User: An arginine on a helix of the target, an HTH marR-type domain-containing protein from Alphaproteobacteria, meets several residues of this 70-residue minibinder at once.

Target: MAFPADTGSSYDLDKQVGFRLRLAMQKHTDIFFKNMDLGLTQAQFATMARLRTTGACSQNQLGRSVGLDTASMVGVIRRLKARKLISIAKNKEDRRRVIIDLTAAGHMLIGNAIEMGTRANEQTLAPLTATQRKQLISLLSLLVASEDDAPEE

Starting binder: MRTFEDASPEELRRFADEVLTHGLPEMDVDRAREAVAAFEELARRGIPVDGQVDVDDGYQYAQYILRKAA

The two are predicted to dock like this:
Amino acid sequence: MAFPADTGSSYDLDKQVGFRLRLAMQKHTDIFFKNMDLGLTQAQFATMARLRTTGACSQNQLGRSVGLDTASMVGVIRRLKARKLISIAKNKEDRRRVIIDLTAAGHMLIGNAIEMGTRANEQTLAPLTATQRKQLISLLSLLVASEDDAPEE
Amino acid sequence: MRTFEDASPEELRRFADEVLTHGLPEMDVDRAREAVAAFEELARRGIPVDGQVDVDDGYQYAQYILRKAA
């Protein structure tokens, strides 16, 4: 005897945003790696792409701008430095702060990687019309727009 | 094929760092199996790794390589 489905007030996993986002991200991660020949993880790629756009910045600013906590940034930065793709310098006026910037090799590598990331983005979004792509990005941006104002978890 | 059951936490972290720093380009099936084994052992023992976000990506990539080869 099978139990009947609970159709009233029951939890519907398929409507949960966390579930949907996790599945979409898993699919995007596979597509990203199909296209990324330069050995960058998504966090490494995002970090370098942000540095290319904003220029040199503190580690804390960088972490906030790519949505990574301190422990994640430490590992990402260590690995990028080991490949000589970034430089780290202490601020002479404030020794507690470090300034992170792309090296010349970093600039060259991210220039190539952006084309690969763009192809991955196009492939992930391929099932969507142009209007749906704009709507998706806008809605995702709204979901994260108040990160600094979000309630403490 | 290496199993990592006897590896120290330091050995496991060092292997993970090597994979995530230099080993993702042109990863073959044998290397992917080693990476999966190492990342799974880290998780099984609860060994913390700096930049776990990179470990998560590397693990998914290694698994992708294994699925593609199957």

What surrounds that arginine?

Reply: Target R79 meets binder D17 and L20 on helix 1, D50 in a loop and D54 on helix 3. Every structure and outcome here is a computed prediction, not a measurement.

User: With the starting binder as the working design, is its T21L/D54L mutant predicted to bind more weakly or more strongly?

Reply: Far more weakly, by prediction. T21 on helix 1 originally rests against target R83, while D54 hydrogen-bonds to target T41 and Q44 and forms a salt bridge with R79. The mutant cannot be placed reliably, plausibly because leucine leaves those polar partners unsatisfied.

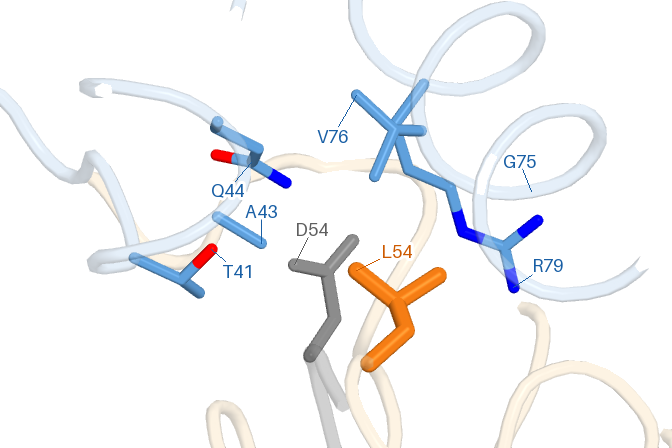
D54L near target T41, Q44 and R79, with the old side chain gray, the new one orange and target residues blue. Each close-up shows one of several predicted models, with close polar atoms joined by dashes; the text goes by what most predictions agree on, which may be fewer bonds.

User: What do H22D, D50Y, V53A and Y64L do to binding?

Reply: They greatly weaken predicted binding. Y50 loses the salt bridge to target R78, and the smaller A53 on helix 3 scarcely reaches target A43 and L68. Either loss could matter. Binder position 22 stays peripheral, while L64 gains contact with target K34.

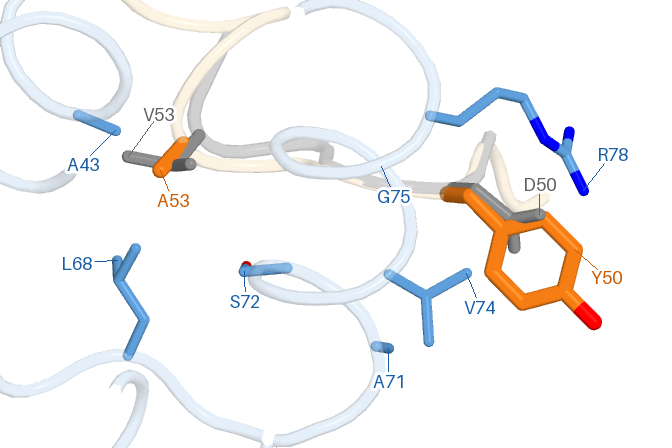
D50Y and V53A near target A43, L68 and R78.

User: Is D17E with D54M harmful or helpful?

Reply: Very harmful, by prediction, with no dependable bound arrangement. E17 keeps the charge that pairs D17 with target R78 and R79, so suspicion falls more on M54, which cannot reproduce aspartate's polar bonds.

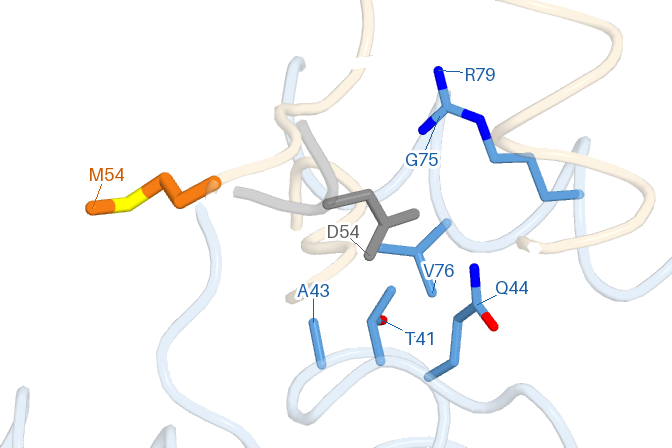
D54M overlaid on the earlier pose, near target T41, Q44 and R79.

User: Summarise the binding consequence of T21V, P25S, D50A and D57L.

Reply: Sharply reduced binding is expected. On helix 3, L57 gives up aspartate's hydrogen bonds to target Q42 and its contact with F33. A50 cannot pair with target R78, and S25 in the loop only grazes target G39. V21 adds contacts with target R79 and A82, apparently without compensating.

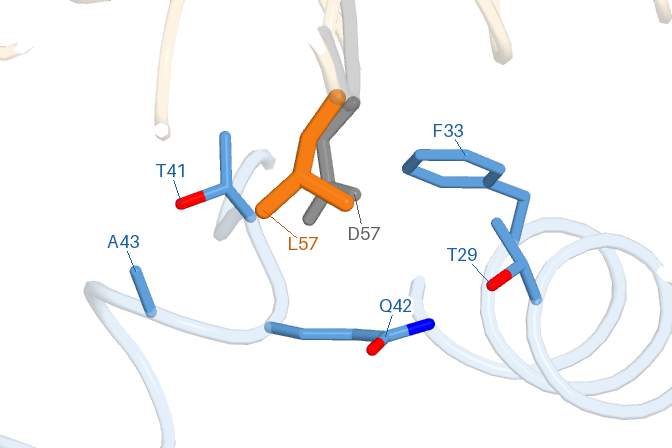
D57L near target F33, T41 and Q42.

User: Do L20D and D50E strengthen the binder's predicted hold?

Reply: No, modelled binding gets much weaker. D20 gains a salt bridge to target R79, but the backbone hydrogen bonds from binder positions 20 and 50 to target Q44 and R79 disappear, as do binder Q60's hydrogen bonds. Another acid may crowd an already acidic patch.

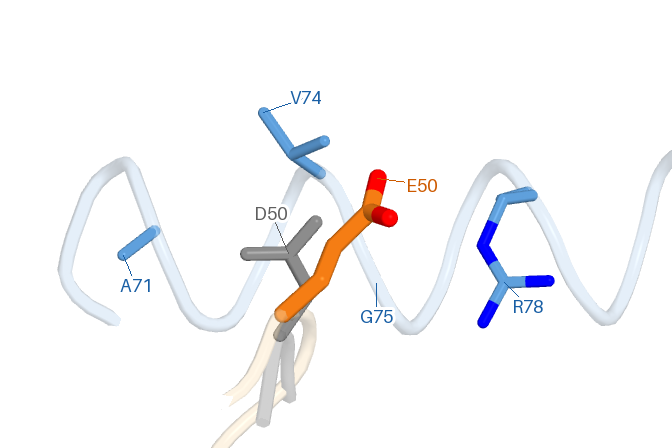
D50E near target V74 and R78.

User: Is the D54E/Q60R mutant expected to bind more weakly or more strongly?

Reply: Much more weakly, as modelled, and its placement is uncertain. E54 keeps its charge but may be too long to fit by target T41 and Q44. Replacing Q60 on helix 3 also puts hydrogen bonds to target Q26 and D30 at risk.

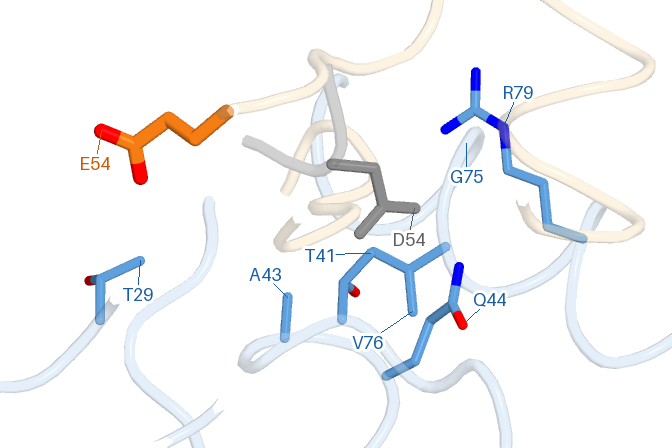
D54E overlaid on the earlier pose, near target T41, Q44 and R79.

User: What do P25A and D50E do to binding?

Reply: They strengthen predicted binding, and this mutant becomes the working design. A25 eases away from target G39, while E50 keeps aspartate's contacts with target V74, R78 and R79. These contacts do not explain the gain, though the result suggests D50E alone is not what hurts the L20D mutant.

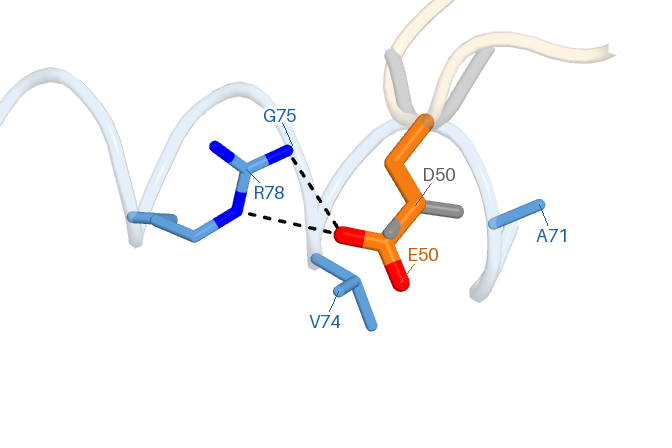
D50E near target V74, G75 and R78.

User: Is L20F with D57K harmful or helpful?

Reply: Severely harmful in the prediction, which finds no convincing complex. K57 puts a long, positive side chain where aspartate bonds to target Q42, and F20 adds bulk beside target R79. Either could spoil the fit.

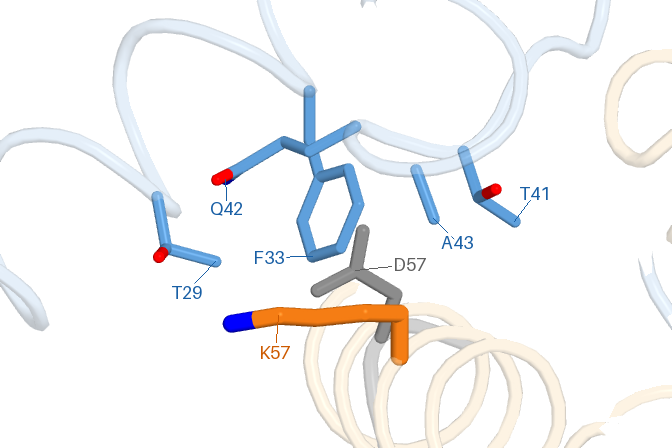
D57K near target F33, T41 and Q42.

User: Summarise the effect of L24Y, E50K, D54E and Y61F.

Reply: Greatly reduced computed binding, without a trustworthy pose. K50 may repel its former partner, target R78, and E54 again lengthens a closely bonded acid. The effects on binder L24's contact with target G39 and binder Y61's with target F33 are unknown.

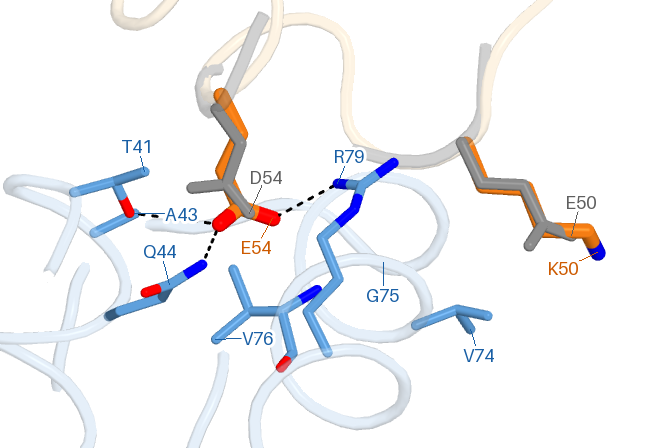
D54E and E50K near target Q44, V74 and R79.

User: Do L20Y, V53F, D57I and Q60H strengthen the modelled hold?

Reply: No, it is predicted to be far weaker, and no clear pose emerges. I57 lacks the carboxylate that bonds to target Q42, and F53 may overfill valine's space by target A43 and L68. Y20 and H60 also replace contacting residues, so the cause stays open.

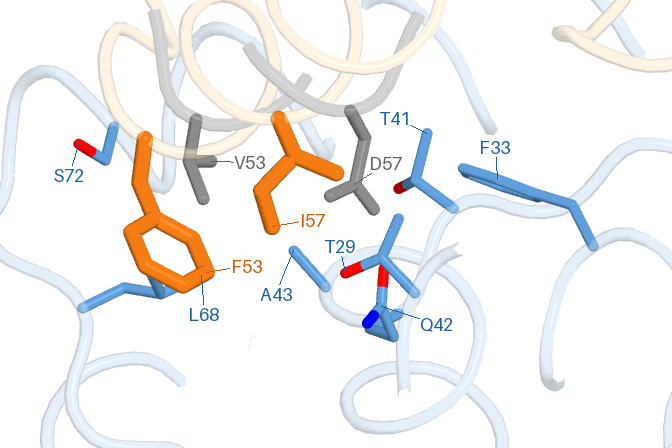
D57I and V53F near target Q42, A43 and L68.

User: Is the G51S/V53S mutant predicted to bind more weakly or more strongly?

Reply: Probably neither: predicted binding is roughly equal, so the working design stays. In the loop, S51 trades glycine's backbone hydrogen bond to target A71 for contact with S72. S53 only brushes target A43 and L68, suggesting that valine's packing is dispensable or offset here.

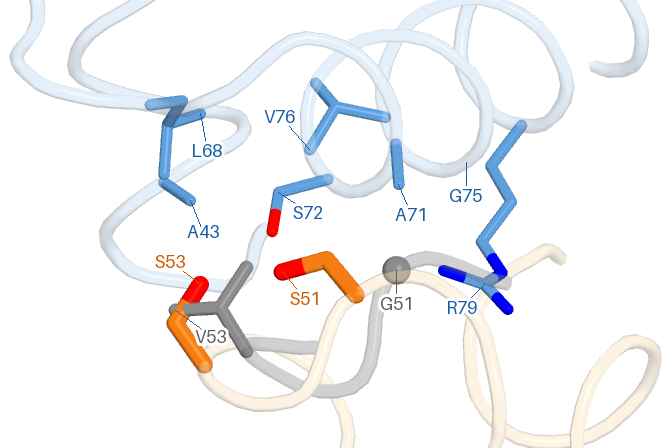
G51S and V53S near target A43, L68, A71 and S72.

User: What do L20I, H22Y, Q60K and Y61K do to binding?

Reply: They strengthen modelled binding, and all four join the working design. Where histidine hardly reaches from helix 1, Y22 hydrogen-bonds to target A82's backbone and lies against R83. I20, K60 and K61 still touch target R79, T29 and F33 respectively, though the first two lose hydrogen bonds. Tyrosine's reach is a plausible contributor, but is not isolated.

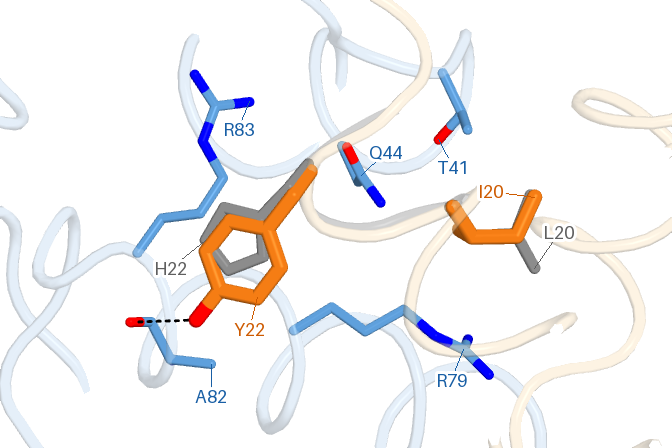
L20I and H22Y near target R79, A82 and R83.

User: Is D17N with L24E harmful or helpful?

Reply: Very harmful, by prediction. Neutral N17 replaces salt bridges to target R78 and R79 with a hydrogen bond to R79, while E24 leaves target G39. Binder Y22 and E50 also lose packing. Lost charge pairing and a looser loop may both contribute.

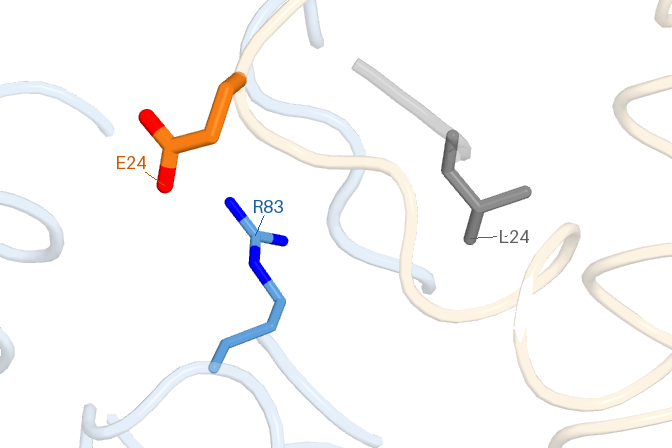
L24E with target R83, the old binder overlaid on the new pose.

User: Summarise the binding consequence of Y22H and E50H.

Reply: Reduced binding is expected. H22 gives up tyrosine's hold on target A82 and R83. H50 keeps its backbone bond to target R79 but loses the R78 salt bridge and the packing against V74 and G75. Both changes may cost something.

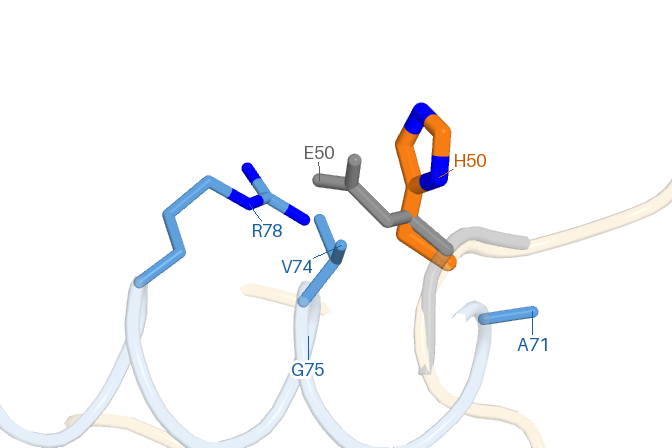
E50H near target V74, G75 and R78.

User: Do D57E and R67T strengthen the predicted hold?

Reply: No, computed binding falls steeply, leaving no reliable placement. E57 may overshoot the position from which aspartate bonds to target Q42. On helix 3, T67 cannot keep arginine's salt bridge with target D30.

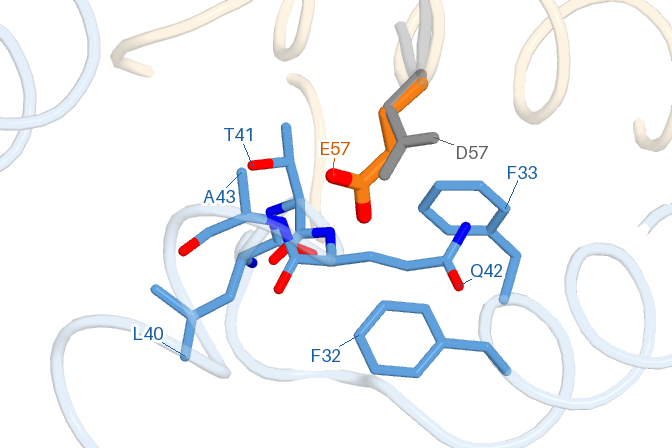
D57E overlaid on the earlier pose, near target F33, T41 and Q42.

User: Is the E50D/D57M/Y64F/R67A mutant expected to bind more weakly or more strongly?

Reply: Far more weakly, the prediction says. M57 touches target Q42 without hydrogen-bonding to it, while D50 and A67 lose their salt bridges to target R78 and D30. F64 adds contact with target F33, which seems a poor exchange for those polar bonds.

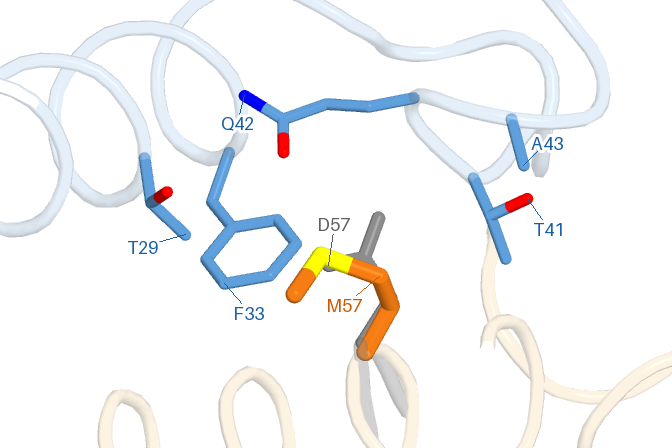
D57M near target F33, T41 and Q42.

User: What do D17N, L24I, E50D and R67H do to binding?

Reply: They weaken predicted binding drastically, and the bound geometry is unresolved. The mutations neutralise or shorten salt-bridge partners of target R78, R79 and D30, and reshape the side chain beside G39. Their separate effects cannot be told apart.

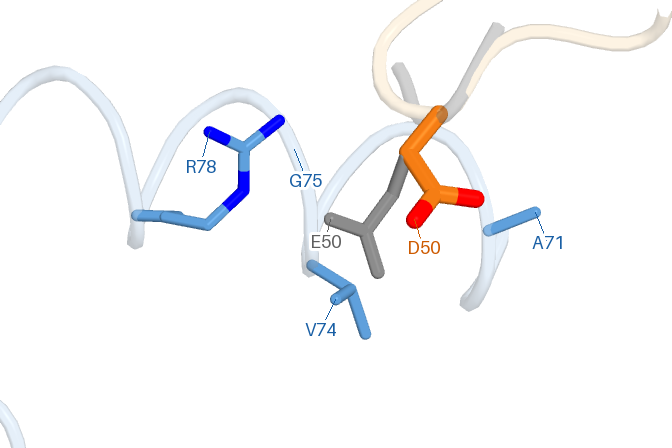
E50D overlaid on the earlier pose, near target V74 and R78.

User: Which design comes out best?

Reply: The working design carrying L20I, H22Y, P25A, D50E, Q60K and Y61K. It is predicted to bind better than the start, with a confidently modelled interface.

Final binder: MRTFEDASPEELRRFADEVITYGLAEMDVDRAREAVAAFEELARRGIPVEGQVDVDDGYKKAQYILRKAA

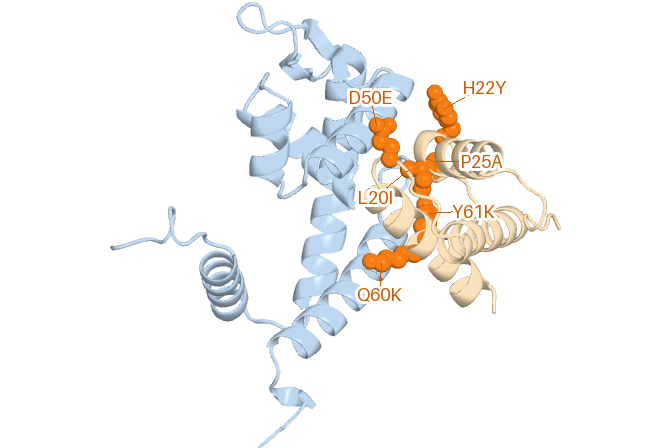
The final complex, with the target pale blue, the binder pale orange and side chains that differ from the start as orange spheres.

User: What does this target want from a binder?

Reply: The predictions favor short acids on helix 3: D54 against target T41, Q44 and R79, and D57 against target Q42. Every mutant replacing either fares far worse, even with glutamate, although each carries other mutations too. They also favor acids at binder positions 17 and 50, facing target R78 and R79, and an arginine at 67, facing target D30.

Around those polar bonds, the favored design has an aliphatic side chain at binder position 20, tyrosine at 22, leucine at 24 and lysines at 60 and 61, while 51 and 53 tolerate serine together. The predictions argue against neutralising or reversing the interface acids, lengthening D54 or D57, or trading their hydrogen bonds for hydrophobic bulk.